# One mutation at a time: a study guide to a TsaE minibinder

The target is the tRNA threonylcarbamoyladenosine biosynthesis protein TsaE, from the Bacteroidota/Chlorobiota group.

Target sequence: MEKREKGKGKPKKDVETRRAASSRWEKLFPTETTSPGETRALGERIAAHLTAGDLVALYGDLGAGKTQLAKGIGRGLGVPERDVRSPTFTLVHEHAEGGRLPLYHIDAYRLGDPDELRELGYERYFYGEGVCVVEWPGRIEALLPETAIRLRLSHQGRDKRRIERVEAEGMDG

Starting binder sequence: MSSPARIELTEPVLDRTGEGDVYRVTETLEDGDLRYGIARRHPRNRRRYTIVYINGTIAIIRLPESLQ

Structure prediction before any mutation:
């Protein structure tokens, strides 16, 4: 059995390897941040774990840091921070050039109904060659991939934010 | 509900076919910097536009009719 790079000191069993990878995601969360800069830095750390076809769904009230986290994810993929934004009226931004992976940034707050997402051709965003970040995913919850990485951001006073992973079945507890 | 971002569509520009509603786009970012692009109105959804910015970023937006 020839050694491989996957065997660089990793657990000798597949179960341990899968558990360690899952633990890395779980150990990133919950995280508390004390500034927009720290929230962006967390986004860069998240981006290091992302590959083509990944979707990150961001839950939280206005001002909870969703767009700051999206900026950090974008920066980790090579998209300039200023270009990752969620202005009024915008449904989708596509950043297909210049980075490690394309970034698709969707703000679902202003979607009319689920059929609008179909008209936009959402499958290329959710399942394509890039990373998708969805803000305000509530109305489109049923369309999200089962593998979506769901994060809830909440205020903790002043500039403090709490970012935690949530599960789809946890919608009602 | 108000976001700080401002997107202005100005002066309609007919394409060479004369078929589309095409507009110049100026967007003012939160820090005062500007982004420029060209917006084309969707043929069946009068409030939806696709913007191609000079830097290659594409945005899909939906504007209230009062901006027209």
């Amino acid at each position: 059995m020839e050694k491989r790079e996957k065997g660089k000191g990793k657990p000798k069993k597949d179960v341990e390897t899968r558990r360690a990878a899952s633990s890395r995601w779980e150990k990133l969360f919950p995280t508390e941040t004390t500034s927009p800069g720290e929230t962006r830095a967390l986004g860069e750390r998240i981006a290091a774990h992302l590959t083509a076809g990944d979707l990150v769904a961001l839950y939280g009230d206005l001002g909870a840091g969703k767009t700051q986290l999206a900026k950090g994810i974008g920066r980790g993929l090579g998209v300039p921070e200023r270009d990752v934004r969620s202005p009024t009226f915008t449904l989708v931004h596509e950043h297909a050039e210049g980075g490690r992976l394309p970034l698709y940034h969707i703000d679902a707050y202003r979607l009319g109904d689920p059929d609008e997402l179909r008209e936009l051709g959402y499958e290329r965003y959710f399942y394509g060659e890039g990373v998708c970040v969805v803000e305000w995913p509530g109305r489109i919850e049923a369309l999200l991939p089962e593998t979506a990485i769901r994060l809830r951001l909440s205020h903790q006073g002043r500039d403090k934010r709490r970012i935690e992973r949530v599960e789809a079945e946890g919608m009602d507890g | 509900m108000s976001s700080p971002a401002r997107i202005e569509l100005t002066e309609p520009v007919l394409d060479r076919t004369g078929e589309g509603d095409v507009y110049r786009v100026t967007e003012t970012l939160e820090d005062g910097d500007l982004r420029y692009g060209i917006a084309r109105r969707h043929p069946r959804n009068r409030r939806r536009y696709t913007i191609v910015y000079i830097n290659g970023t594409i945005a899909i937006i939906r504007l209230p009719e009062s901006l027209q």

Every structure and every effect described here is computed, taken from predicted models judged at the binding interface, and none of it has been measured.

## The N-terminal tail and the sixth strand

Q: The first variant is S2->Y. S2 lies in the binder's N-terminal loop and has no steady contact with the target. I'm deciding whether to order this variant. Is it expected to bind better or worse than the parent sequence?

A: Neither; predicted binding is about the same, and the parent sequence stays as it was. Y2 finds no steady partner on the target either. Elsewhere, the binder's A59 loses its contact with the target's H93. The likely reason for the flat result is that position 2 sits outside the working interface, so even a large aromatic side chain has little to act on there.

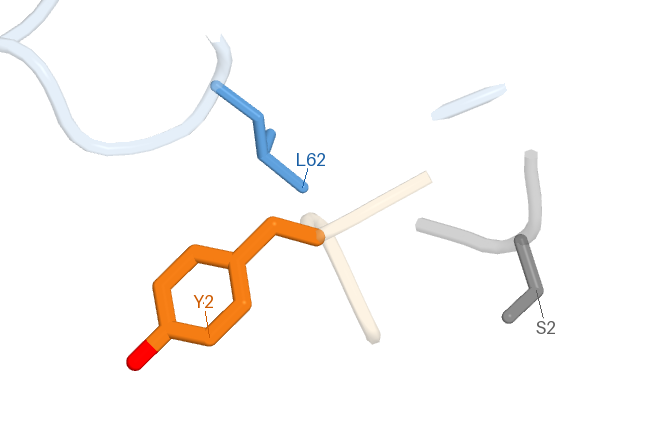
Close-up of S2->Y, with the old binder laid onto the new pose: old side chain gray, new one orange, and the target's L62 in blue. Each close-up shows one of several predicted models, with close polar atoms joined by dashes; the text follows the consensus of the predictions, so the two can differ.

Q: Next comes E11->D/T57->S. E11 is in a loop and has no steady target contact. T57, on the binder's sixth strand, hydrogen-bonds to the target's H95 and rests against it. Should this variant be prioritized when choosing which binders to make?

A: Yes, prioritize it; binding is predicted to rise, and both mutations join the parent sequence. D11 still has no steady contact, while S57 now hydrogen-bonds to the target's H93 instead of H95. The binder's Y53 also gains contact with H93, and its R62 with L91. Serine is smaller than threonine but keeps the hydroxyl, which may allow the switch to H93. The two mutations came together, so neither can claim the gain.

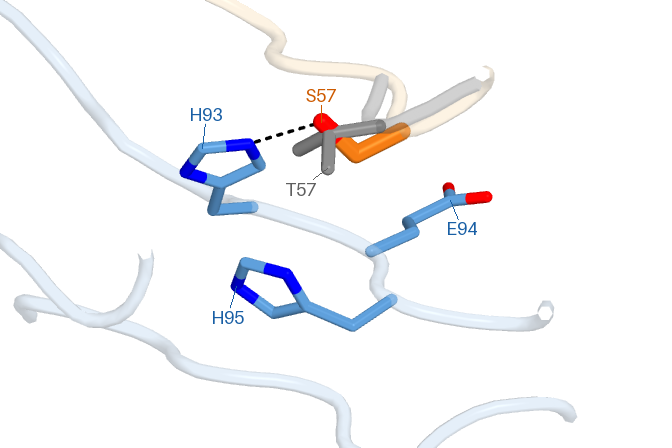
Close-up of T57->S, with the target's H93, E94 and H95 drawn.

Q: Now consider I58->L/P64->D. I58, on the sixth strand, pairs with the target's E94 through its backbone and also touches it. P64, in the loop that follows, lies against the target's F89. In which direction is this variant predicted to shift affinity?

A: Downward, and by a large margin; the parent sequence is unchanged. L58 keeps both of its contacts with E94, but D64 has no steady contact at all. The binder's L67 also leaves F89, and Y53 leaves H93. A plausible reading is that a charged aspartate suits the aromatic F89 poorly, though the pair was not separated.

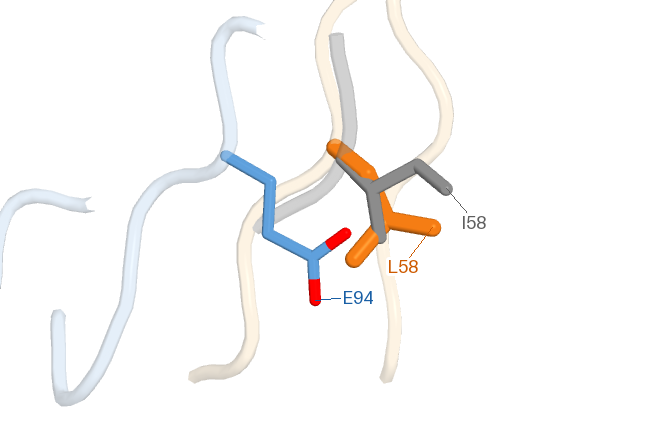
Close-up of I58->L, with the target's E94 drawn.

Q: Take R62->L. R62, near the end of the sixth strand, does a great deal: its backbone bonds to F89, its side chain hydrogen-bonds to the backbone of R110, and it touches L91 and forms a salt bridge with E116, all on the target. Is the leucine variant predicted to be a stronger binder than the parent sequence?

A: Yes, stronger, and L62 is carried forward. The backbone bond to F89 and the contact with L91 both remain. The binder's R47 now forms a salt bridge with E116, while R48 loses one with the target's E119. Leucine probably suits the greasy L91 better than arginine does, and E116 still has a positive partner.

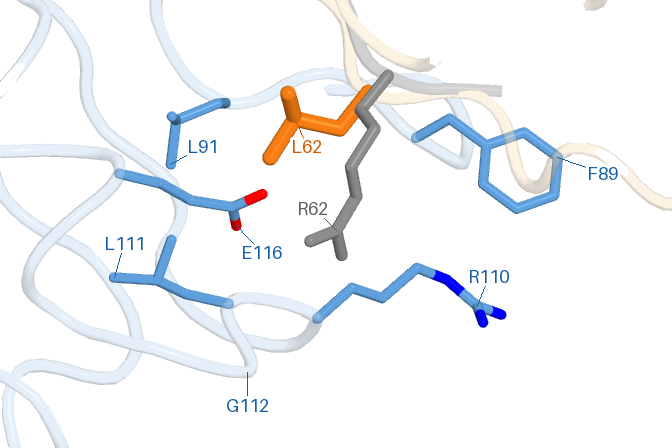
Close-up of R62->L, with the target's F89, L91, R110, L111, G112 and E116 drawn.

## The third strand, the middle strands and their loops

Q: E27->Y/S57->N changes two strands at once. E27, on the binder's third strand, touches the target's R85 and forms a salt bridge with it. S57 hydrogen-bonds to the target's H93. Is this variant worth ordering, or is it expected to bind worse than the parent sequence?

A: Worse; predicted binding drops far, and neither mutation is kept. The model does not place the binder confidently, so no new contacts can be read for Y27 or N57. One likely factor is charge, since tyrosine cannot offer R85 the negative group that glutamate does. How much N57 contributes is unknown.

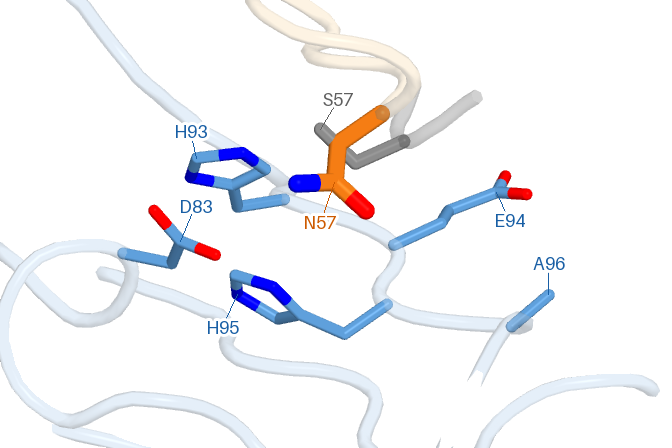
Close-up of S57->N, with the target's D83, H93, E94, H95 and A96 drawn.

Q: In N55->R/L67->I, N55 is a loop residue with only slight contact with the target's D83 and E97. L67, near the C-terminus, rests on the target's F89. Should this variant be prioritized?

A: No, deprioritize it; binding is predicted to fall, and the parent sequence stands. R55 does gain a salt bridge with D83, as opposite charges would suggest, but I67 loses steady contact with F89. The new salt bridge evidently does not make up for whatever is lost. The missing F89 contact is a candidate, not a proven cause.

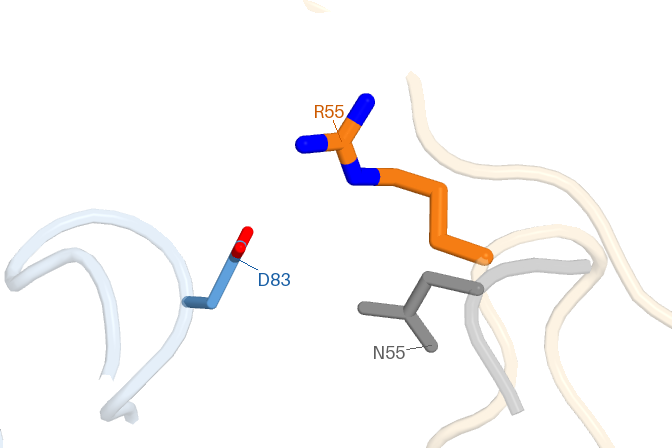
Close-up of N55->R, with the target's D83 drawn.

Q: A5->L/R35->D/S57->K makes three changes. A5, in a loop, touches the target's P87. R35, on the fourth strand, forms a salt bridge with the target's D83 but also sits near R82 and R85, which carry its own charge. S57 hydrogen-bonds to H93. Which way is affinity predicted to move?

A: Downward, by a large margin, and nothing is carried forward. The binding pose is again too uncertain to give trustworthy contacts for L5, D35 or K57. With three mutations and no reliable pose, the contacts cannot explain the loss or say which change matters most.

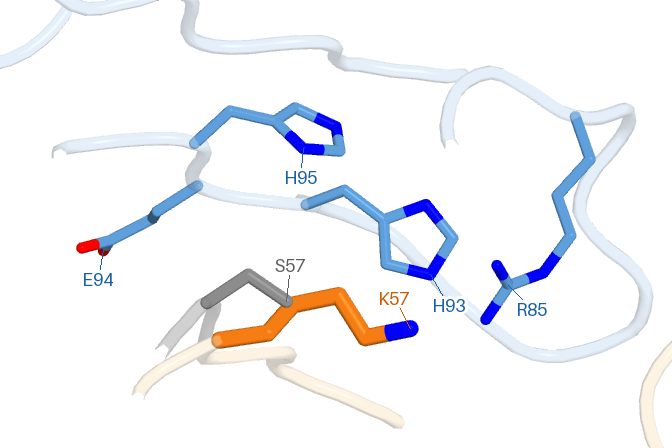
Close-up of S57->K, with the target's R85, H93, E94 and H95 drawn.

Q: Y53->W/P64->M alters two residues that already touch the target: Y53, on the fifth strand, meets H93, and P64 meets F89. Is the variant predicted to be a stronger binder than the parent sequence?

A: No, far weaker, and the parent sequence is kept. The model offers no dependable placement for W53 or M64. Tryptophan is bulkier than tyrosine and may fit badly beside H93, but M64 changed too, so this remains a guess.

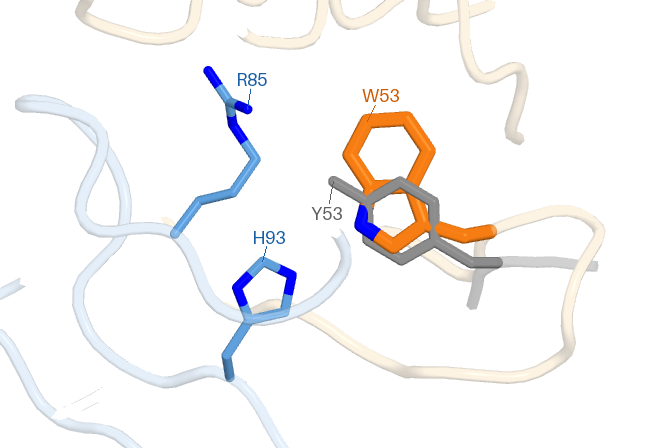
Close-up of Y53->W, with the target's R85 and H93 drawn.

## The first loop and the target's charged patch

Q: T10->D/P12->K/R35->V combines two residues without steady target contact, T10 and P12, with R35, which bridges to the target's D83 while lying close to R82 and R85. Is this variant expected to bind better or worse than the parent sequence?

A: Better; predicted binding improves, and all three mutations enter the parent sequence. D10 lightly touches the target's T88, K12 grazes P87, T88 and T90, and V35 makes slight contact with R85. Nearby, the binder's L9 reaches F89, and D11 now meets P87 and hydrogen-bonds to the backbone of T88. I7 loses P87, and E27 keeps its salt bridge with R85 but less close contact. Removing R35's positive charge may ease repulsion from R82 and R85, even at the cost of the D83 bridge. The three effects are not separated.

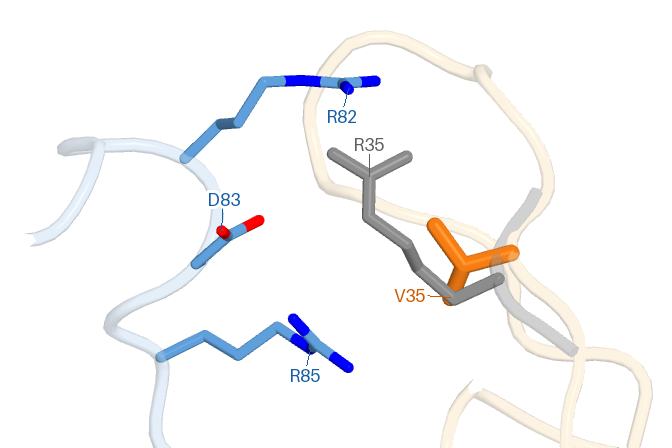
Close-up of R35->V, with the target's R82, D83 and R85 drawn.

Q: D10->E/I60->R/L63->F follows. D10 only lightly touches T88. I60, on the sixth strand, bonds through its backbone to the target's L91 and V92 and lies against V92 and L120. L63 rests on F89. Should this variant be prioritized?

A: No, deprioritize it; binding is predicted to fall far, and the parent sequence remains. E10 has no steady contact. R60 keeps V92 and L120 and gains a salt bridge with E94, but loses the backbone bond to L91 and sits near the like-charged R124. F63 shifts from F89 to L91, R110 and L111, while L9 and D11 lose their contacts with F89, P87 and the backbone of T88. Repulsion between R60 and R124 may contribute, though three mutations share the result.

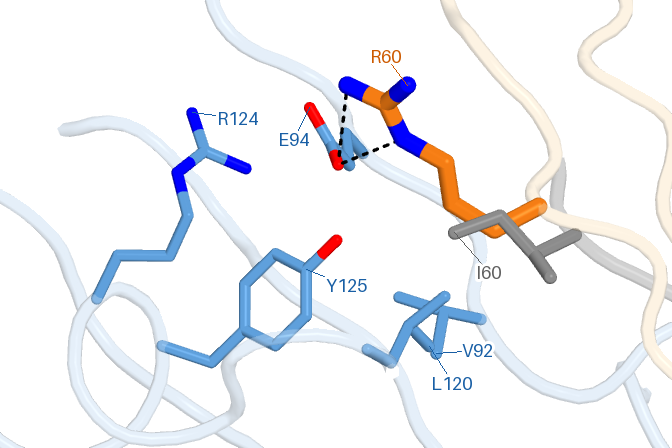
Close-up of I60->R, with the target's V92, E94, L120, R124 and Y125 drawn.

## The loop facing T88 and the strands beside it

Q: L62->M is a single mutation. L62 bonds through its backbone to the target's F89 and touches L91 and E116. In which direction is affinity predicted to shift?

A: Neither direction; affinity is likely unchanged, and L62 stays. M62 keeps the backbone bond and the contact with L91, losing only its touch on E116. Methionine is also hydrophobic and similar in size, which probably explains the close match.

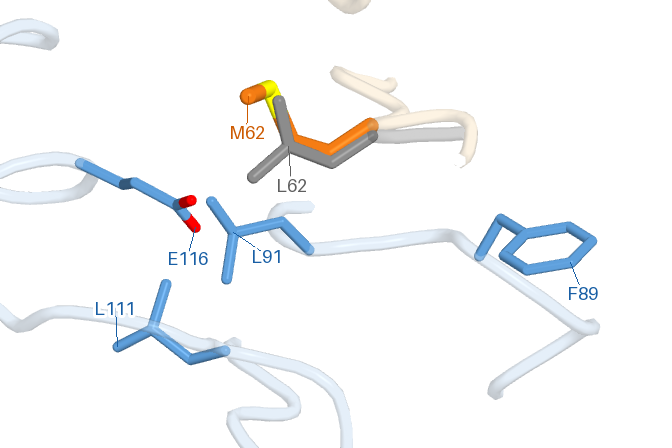
Close-up of L62->M, with the target's F89, L91, L111 and E116 drawn.

Q: D11->E/L62->Q pairs the first loop with the sixth strand. D11 touches the target's P87 and hydrogen-bonds to both the backbone and the side chain of T88. L62 is as described above. Is this variant predicted to be a stronger binder than the parent sequence?

A: No, weaker, so neither mutation is kept. E11 loses all its steady contacts. Q62 holds the backbone bond and L91, and adds a hydrogen bond to E116. The binder's E27 regains closer contact with R85, and R48 bridges to E119. These gains do not rescue the prediction. Glutamate's extra length may spoil the fit at T88, but Q62 could also be to blame.

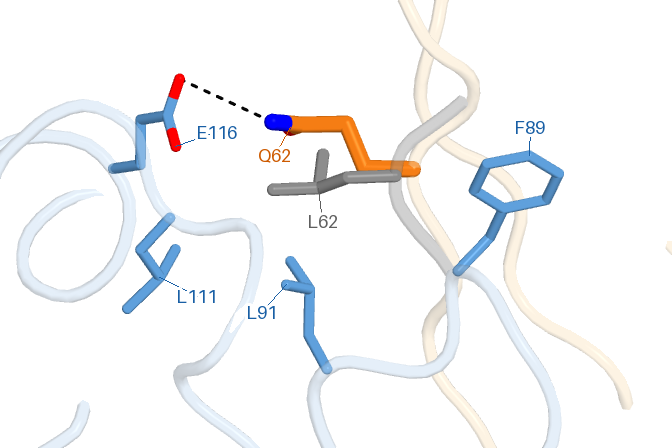
Close-up of L62->Q, with the target's F89, L91, L111 and E116 drawn.

Q: D11->E/Y53->F puts the same glutamate beside a different partner. D11 again holds P87 and T88, and Y53 touches H93. Is this one worth ordering, or is it expected to bind worse?

A: Worse; predicted binding drops far, and the parent sequence holds. E11 has no steady contact, yet F53 still meets H93. I7 regains P87 and E27 regains closer contact with R85, while L9 loses F89. Phenylalanine lacks only tyrosine's hydroxyl, and the contacts do not explain so large a drop.

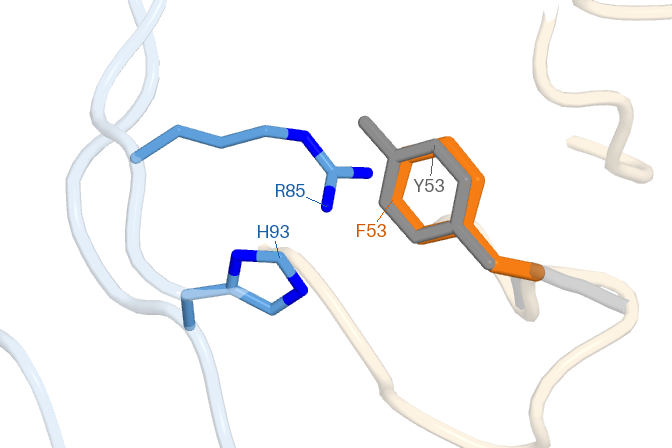
Close-up of Y53->F, with the target's R85 and H93 drawn.

Q: E27->M stands alone. E27 forms a salt bridge with the target's R85. Should this variant be prioritized?

A: No, deprioritize it; binding is predicted to fall far, and E27 stays. M27 only grazes P87. The binder's E30 takes up a salt bridge with R85 and I7 meets P87, but L9 loses F89, and D11 loses P87 and the backbone of T88. Methionine has no charge to offer R85, and E30 seems an inadequate stand-in.

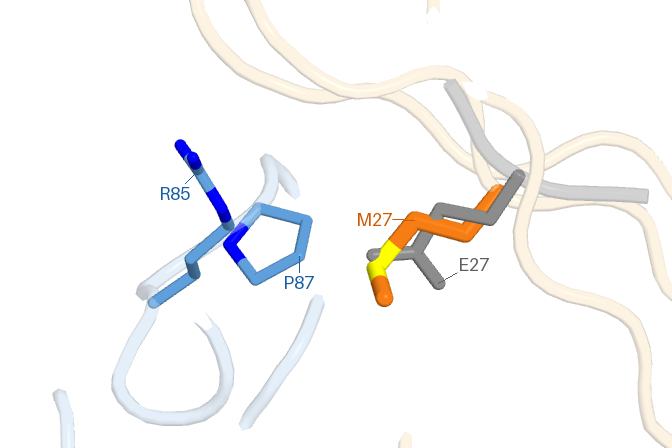
Close-up of E27->M, with the target's R85 and P87 drawn.

Q: L62->G strips the side chain from a residue that touches L91 and E116 and bonds through its backbone to F89. Which way is affinity predicted to go?

A: Downward, by a large margin; L62 is retained. G62 keeps the backbone bond but loses L91 and E116. R48 gains a salt bridge with E116 and loses L120, and D11 loses both hydrogen bonds to T88. With no side chain, glycine cannot cover L91, which is the likely core of the problem.

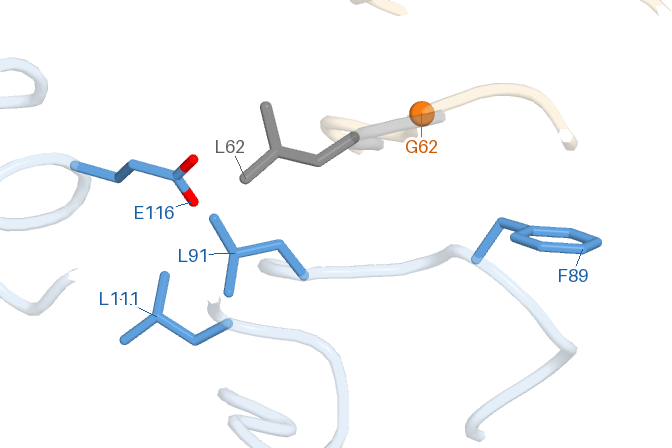
Close-up of L62->G, with the target's F89, L91, L111 and E116 drawn.

Q: D11->N/L62->T changes the residue holding P87 and T88 together with the one covering L91. Is it predicted to be a stronger binder than the parent sequence?

A: No, weaker, and the parent sequence is unchanged. N11 has no steady contact, and T62 keeps only the backbone bond to F89. D10 now touches T88, but R47 loses its salt bridge with E116, and L63 loses F89. Threonine is smaller and more polar than leucine, which may leave L91 poorly covered; N11 may matter as well.

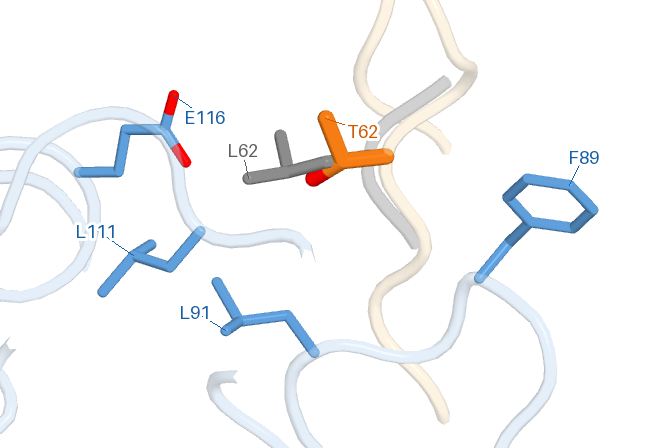
Close-up of L62->T, with the target's F89, L91, L111 and E116 drawn.

## The best design

The overall best is the variant that brought in D10, K12 and V35, on top of D11, S57 and L62. It is predicted to bind far better than the starting design, with a confidently modelled interface.

Best binder sequence: MSSPARIELDDKVLDRTGEGDVYRVTETLEDGDLVYGIARRHPRNRRRYTIVYINGSIAIILLPESLQ

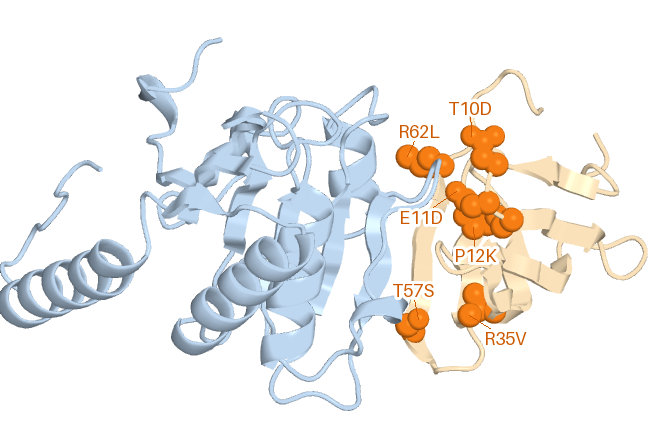
The whole final complex, with the target pale blue, the binder pale orange, and the side chains that differ from the start shown as orange spheres.

## What this target wants from a binder

The clearest lesson is at position 62, beside the target's L91. The predictions favor a medium-sized hydrophobic side chain: leucine beats arginine, methionine matches leucine, and glycine is far worse, each tested alone. Glutamine and threonine also fare worse, but alongside changes at D11. Glycine keeps the backbone bond to F89, so that bond is not enough by itself.

At position 27, the predictions favor an acid facing R85. Methionine alone costs a great deal, and tyrosine fails in a pair. At position 35, valine arrives with a gain, which hints that another positive charge near R82 and R85 is best avoided, but its two companions leave that open.

Other advice is more tentative. Aspartate at 11 looks suited to P87 and T88, since every variant replacing it loses those contacts and ranks lower, always with a second mutation. Small serine at 57, tyrosine at 53 facing H93, isoleucine at 60 against V92 and L120, and proline at 64 against F89 are the favored choices among those tried, though their replacements were never tested alone. Finally, a new salt bridge is no guarantee: several variants gain one and are still predicted to bind worse.